# Shaping a minibinder against a beta-galactosidase trimerization domain

A tyrosine on one of the target's helices sits beside a short beta strand, in a site that also takes in a hydrophobic helix face and several loops. The target is a beta-galactosidase trimerization domain-containing protein from *Nonomuraea angiospora*, possibly a single domain of it, and the binder was a 72-residue, three-helix miniprotein. Binding was never measured; all structures and outcomes here were computed.

Target sequence: MAPNLFLLRDADAAALTAYVRGGGVLVVGPFSGIVDERAHVRTGRFPAPLREVLGASGEEWRPVDDPVRCRWAGGAEFVAHTWTELVAAEGAETVAEFAEGGPAVLRHRAGQGVAWYVATMPEPDALGELTARALADAGVRGVLPDLPPGIEAVRRGDVLFLLNHGSEAARVPLPGPATDLLTGSATGDQVTLAPQAVAALTSEIQL

Starting binder: SFIMELLKKAKKSNPKIIGFEYFYEATKEFLKELEERLKRGEDPKKTSKKIKFVKKYIKGLEKSIKLVEKLS

In silico complex, binder last:
């Protein structure tokens, strides 16, 4: 196999780290776009110079022939393909797991920014969900990370809609007080949504 | 290197998100490798299945890049 064209030099890693600490959002996925499935020549492919900013470390890449089941922390399932990585969270939040255990998607606040690590190749819908979450990190301070299971957040203009698709009430933390346009009620730093309920929130701060 | 070009763009335009472009280029190189394996007859059924998925993944990355550009 040709030399790894995607090796990360220390200087490159320092620049990416500074970008994140300065408020940027970084998404890092498998550096193994060039994988020799017939040999384990790519051991240690985790971008080790980014370990601190990612809040994670990896040990092993394993090619897979069949889809791998994964689960967002909120409970929604997705499949991933091609290979998996054995990753340890070292400060990062695990936001999706492999069904058989271990982090599949991690998110880490570092300085003023956020770094995401993806330990597999998710199906397009899950990649889209990741993109939406990364955009929320980039667009609005105090955007709602870690939504409870079954809760969907949709932004339309200055209004944040929360939808509870689940069968149980859920408590959703907010970055600050808001007003629910549907009820006229003020919230504190959280809102509780009954099953199948919707909230339409505005606030003086960006939600 | 591609990473250096991405970093130059990050410094110059101050984009809100970086990294998807790296995946896009890396995944296109991986697709080329899979296509060469198929041409050589290596595990044709398995390799074709991977090619099909990888092409969908590349289209997903294109959508992510476009969305980031639109919102930046």
């Amino acid at each position: 196999m040709a030399p790894n064209l995607f090796l990360l030099r220390d200087a490159d890693a320092a620049a990416l780290t500074a970008y994140v600490r300065g408020g940027g959002v970084l998404v890092v996925g498998p550096f193994s776009g060039i994988v020799d499935e017939r040999a384990h020549v790519r051991t240690g492919r985790f971008p080790a110079p980014l370990r601190e900013v990612l809040g994670a470390s990896g040990e092993e890449w394993r090619p897979v022939d069949d889809p791998v089941r994964c689960r967002w922390a909120g409970g929604a399932e997705f499949v991933a393909h091609t290979w998996t990585e054995l990753v340890a969270a070292e400060g990062a939040e695990t936001v999706a797991e492999f069904a058989e255990g271990g982090p599949a998607v991690l998110r880490h606040r570092a300085g003023q920014g956020v770094a995401w690590y993806v330990a597999t190749m998710p199906e397009p819908d899950a990649l889209g969900e990741l993109t939406a979450r990364a955009l929320a990190d980039a667009g609005v301070r105090g955007v709602l990370p870690d939504l409870p299971p079954g809760i969907e957040a949709v932004r339309r203009g200055d209004v944040l809609f929360l939808l509870n698709h689940g069968s149980e009430a859920a408590r959703v933390p907010l970055p600050g007080p808001a007003t629910d346009l549907l009820t006229g009620s003020a919230t504190g730093d959280q809102v509780t949504l009954a099953p199948q309920a919707v909230a339409a929130l505005t606030s003086e701060i960006q939600l | 290197s591609f990473i250096m070009e991405l970093l130059k763009k990050a410094k110059k335009s101050n984009p809100k998100i970086i990294g998807f472009e790296y995946f896009y280029e890396a995944t296109k190189e991986f697709l080329k490798e899979l296509e060469e394996r198929l041409k050589r007859g290596e595990d044709p059924k398995k390799t074709s299945k991977k090619i099909k998925f990888v092409k969908k993944y590349i289209k997903g990355l294109e959508k992510s890049i476009k969305l980031v550009e639109k919102l930046s």

Each round made one or more replacements in the working design, the best so far, and was judged against it.

## The binder's first loop and its neighbours

The binder was first altered by P15L, which was predicted to tighten its grip. Leu15 kept the backbone hydrogen bond that proline had made to the target's Tyr19. The differences lay in the binder's first helix: Ser1, Ile3 and Met4 gained contacts with the target's Asp12, Leu16 and Ala15, respectively, while some older contacts lapsed. Removing the rigid proline may have let this helix settle differently. P15L was carried forward.

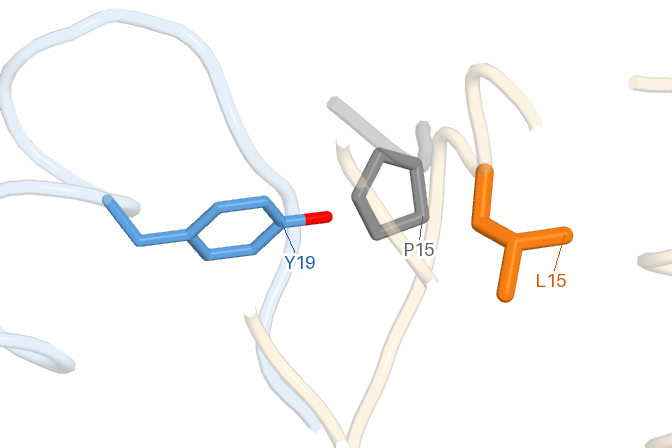
P15L beside the target's Tyr19, with the old side chain gray, the new one orange and target residues blue. Throughout, dashed lines are the polar contacts of just the one model drawn; some don't hold up in repeat predictions, and the text doesn't count them.

I17V+I18V+F23N+A26M was predicted to enhance affinity. Both loop valines kept most of the isoleucines' contacts, including the backbone pairing of position 18 with the target's Val25 and Val27, though packing on Leu26 was lost. In the second helix, Phe23 had lain against the target's Val27, Val28 and Gly29; Asn23 kept Gly29 and hydrogen-bonded to the backbone of Pro30. Met26 lay on the target's Phe31 and Ser32, where alanine had touched Phe6 and Phe31. No single replacement could be credited, and all four entered the working design.

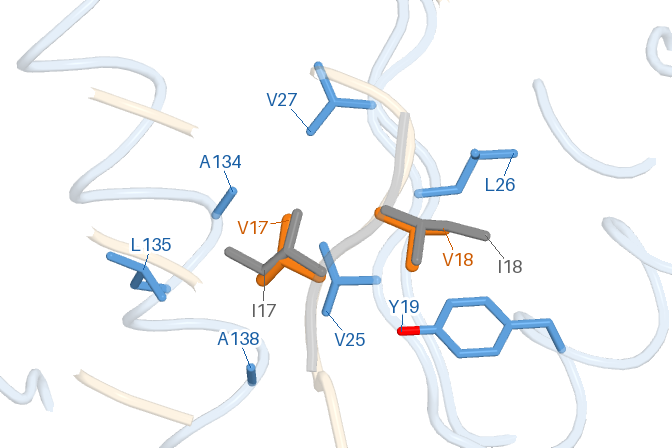
I17V and I18V with the target's Tyr19, Val25, Val27 and Leu135.

The Y22I variant was expected to bind on par with the working design. Tyr22, in the second helix, had rested on the target's Ser32, whereas isoleucine found no lasting partner. That contact seemed dispensable, but with nothing gained, tyrosine stayed.

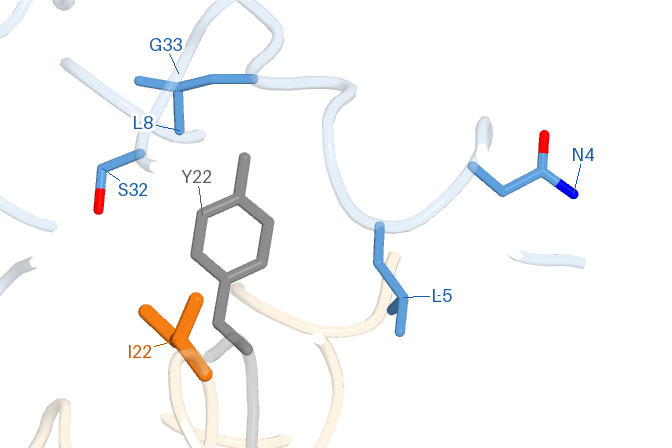
Y22I near the target's Leu5, Leu8 and Ser32.

L15K had no appreciable effect on predicted binding and was not kept. Lysine made the same hydrogen bond to the target's Tyr19 as leucine, consistent with a position that meets the target through its backbone.

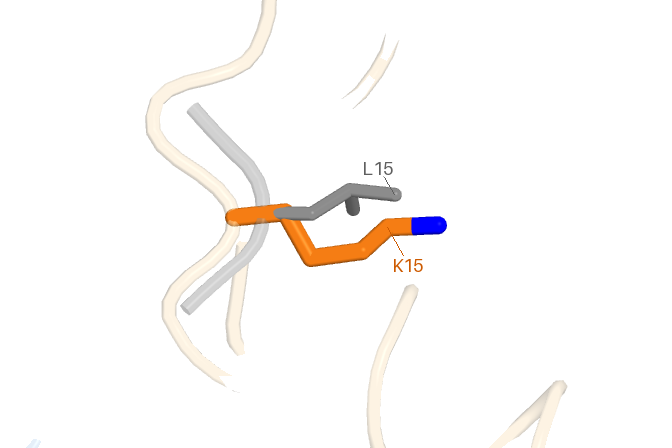
L15K, with no target residue near enough to be drawn.

## The target's Trp83 patch and surrounding loops

The binder was next altered by V18M+E29D+F30D+V68A, which loosened its modelled grip. Phe30, in the second helix, had nestled among the target's Phe31, Thr82, Trp83 and Met121. Aspartate left this largely hydrophobic patch for Ser32, Ile34 and a salt bridge with Arg42. In the third helix, Ala68 only grazed the target's Leu135, which valine had packed against. Met18 kept the strand pairing and added the target's Leu16, while Asp29 moved closer to Ala2. Lost hydrophobic burial was a plausible cause, though no replacement was isolated, and the set was dropped.

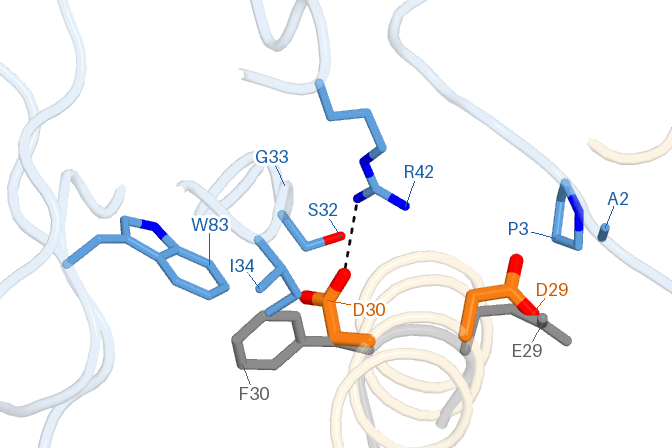
F30D and E29D with the target's Ala2, Ser32, Arg42 and Trp83.

L7Y+T27V+K46L+F53L was predicted to reduce affinity. In the first helix, Tyr7 kept the target's Leu16 and Tyr19 but lost Ala15. In the third, Leu53 held only His81, where phenylalanine had also spanned Met121 and Glu123, and Leu46 could not form lysine's salt bridge to Asp65. Closer packing of the binder's Val27 on Met121 apparently did not compensate. None of the four was retained.

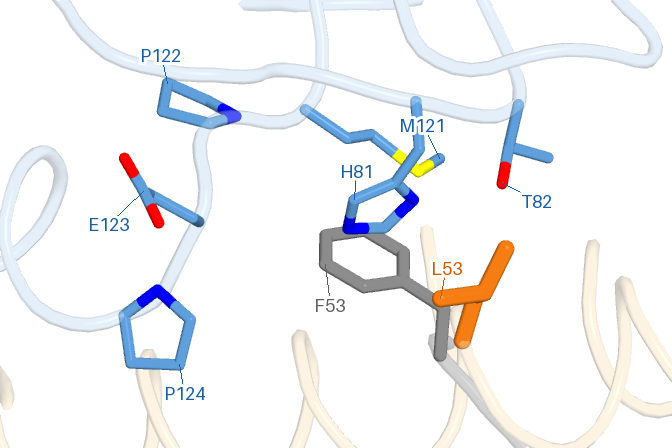
F53L with the target's His81, Met121 and Glu123.

## The edges of the interface

The K16P variant was expected to bind about as well as the working design. Lys16, in the first loop, had made backbone hydrogen bonds to the target's Tyr19 and Val25. Proline, which has no backbone NH, made neither and leaned on Leu135 instead. The new packing may have offset the loss, but lysine stayed.

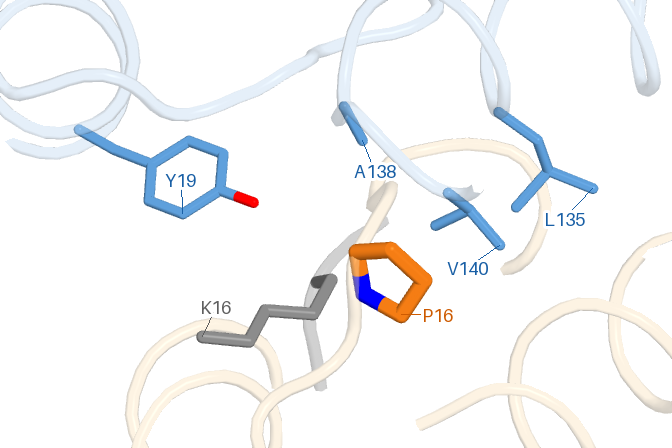
K16P with the target's Tyr19, Leu135 and Ala138.

K46L alone left predicted binding essentially unchanged and was not adopted. Leucine still touched the target's Asp65, without the salt bridge. Exposed ion pairs often contribute little, and this result suggested that the previous setback involving K46L arose mainly from the other replacements.

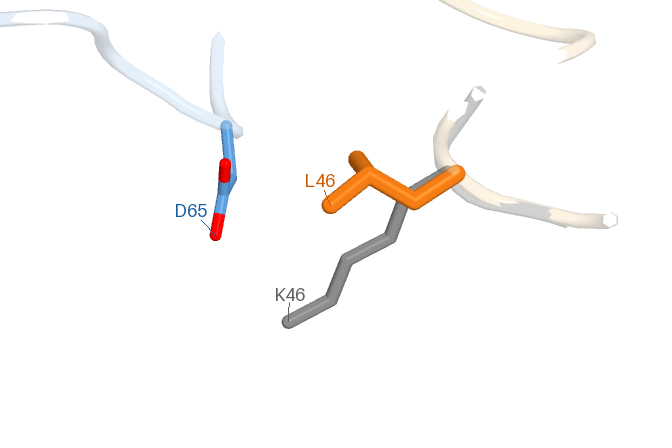
K46L beside the target's Asp65.

When the binder was altered by E29A, its computed grip stayed much as it was. Glu29 had only brushed the target's Ala2, and alanine had no consistent contact, so there seemed little to lose. Glutamate remained.

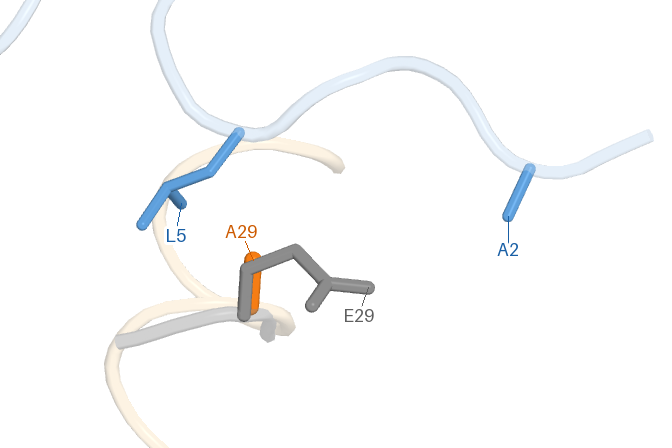
E29A near the target's Ala2 and Leu5.

T27S was predicted to preserve affinity. Threonine and serine at this second-helix position both just skimmed the target's Phe31 and Met121, so the methyl group appeared unimportant. Thr27 was left in place.

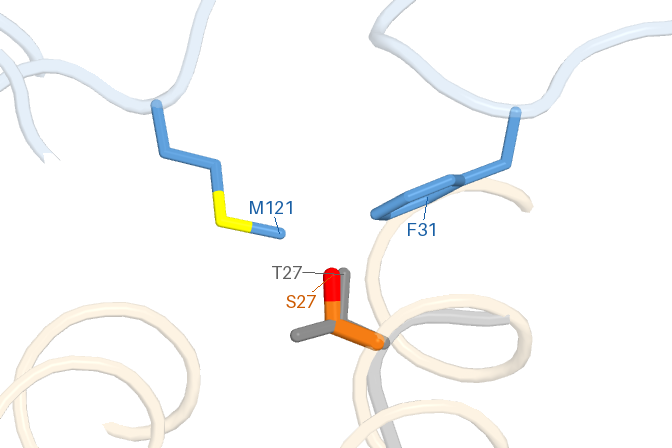
T27S with the target's Phe31 and Met121.

The G60A variant was expected to match the working design. Gly60, in the third helix, had scarcely reached the target's Leu127, while alanine's methyl group met Pro124. The binder's Lys16 also lost its backbone bonds, a distant change with no evident cause. G60A was not carried forward.

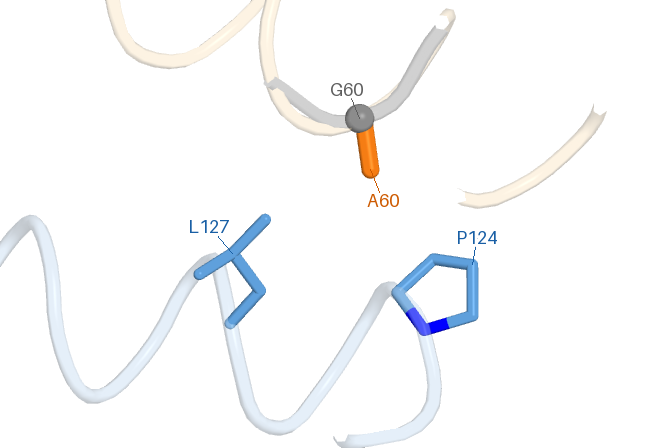
G60A with the target's Pro124 and Leu127.

## Across the binder's three helices

L7F+K50R+F53Y+L61V greatly weakened predicted binding and was discarded. Leu7 had rested on the target's Ala15, Leu16 and Tyr19. Along the third helix, Lys50 had paired with Asp65, Phe53 had covered His81, Met121 and Glu123, and Leu61 had met Leu127. The variant could not be placed reliably on the target, so its contacts offered no explanation. Several modest changes of shape may together have spoiled the fit.

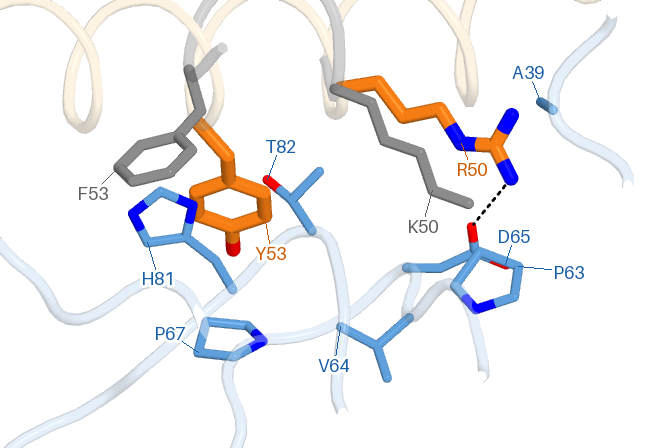
F53Y and K50R with the target's Asp65, His81 and Thr82.

The binder was then altered by K39R, leaving its modelled grip about the same. Neither side chain at this second-helix position engaged the target consistently, and the positive charge was conserved. Lysine stayed.

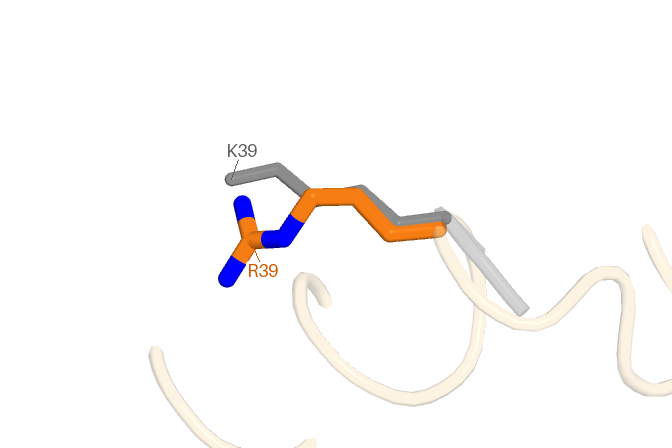
K39R, with no target residue within drawing range.

L7A was predicted to reduce affinity and was rejected. Leucine had bridged the target's Ala15, Leu16 and Tyr19, whereas alanine hardly reached Ala15. As a lone replacement, it suggested that this patch needed a substantial hydrophobic side chain. Bulk alone might not suffice, since the variants containing Tyr7 or Phe7 also fared worse, albeit with other changes.

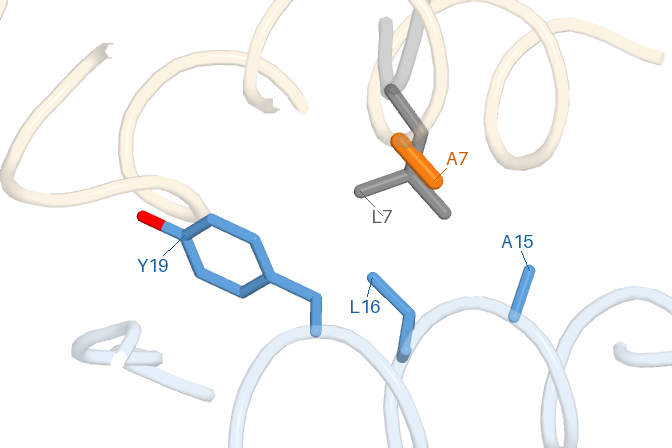
L7A with the target's Ala15, Leu16 and Tyr19.

The L7Q+V17I+M26I+Y57L variant was expected to bind far more weakly than the working design, and was set aside. It put a polar group in Leu7's hydrophobic patch, restored the original Ile17 and substituted a branched side chain for Met26. It also removed the third helix's Tyr57 ring from the target's Met121, Pro122 and Leu127. No trustworthy bound arrangement emerged, so positions 7 and 57 were only suspects.

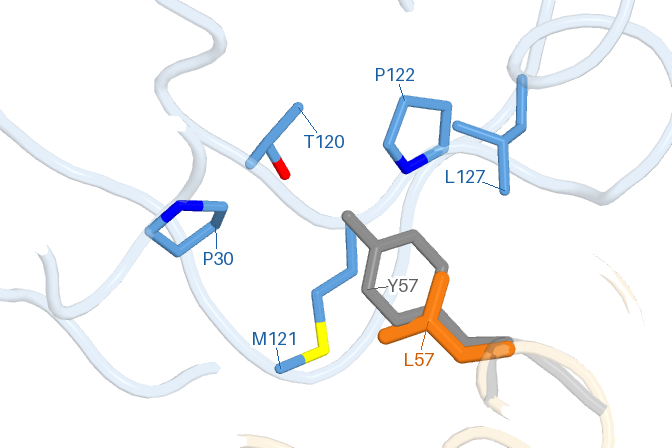
Y57L, with the variant overlaid on the working design's pose, near the target's Met121, Pro122 and Leu127.

## What the target wants from a binder

The best design carried P15L+I17V+I18V+F23N+A26M. It was predicted to bind far better than the start, with a confidently modelled interface.

Final binder: SFIMELLKKAKKSNLKVVGFEYNYEMTKEFLKELEERLKRGEDPKKTSKKIKFVKKYIKGLEKSIKLVEKLS

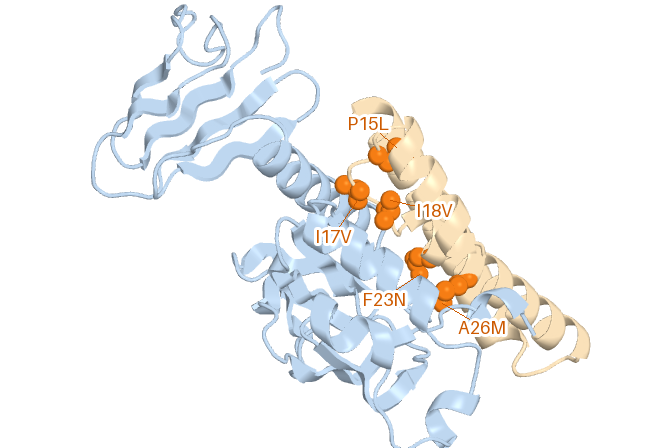
The final complex, with the target pale blue, the binder pale orange and side chains that differ from the start as orange spheres.

The predictions favored leucine at binder position 7, against the target's Ala15, Leu16 and Tyr19. They also favored a loop without proline at 15, with valines at 17 and 18 and backbone pairing to the target's Val25 and Val27. Asn23 and Met26 suited the target's Gly29 to Ser32 loop, although they and the valines were only introduced as a group.

The aromatic Phe30, Phe53 and Tyr57 of the binder covered the region around the target's Trp83 and Met121, while Leu61 and Val68 met the target's Leu127 and Leu135. Every variant that changed any of these binder residues was predicted to bind worse, though always alongside other replacements. Binder positions 16, 22, 27, 29, 39, 46 and 60 tolerated the single replacements tried, without benefit. Overall, the predictions favored keeping the hydrophobic patches covered, and argued against shrinking Leu7 or, less certainly, trading the aromatic anchors for smaller or charged side chains.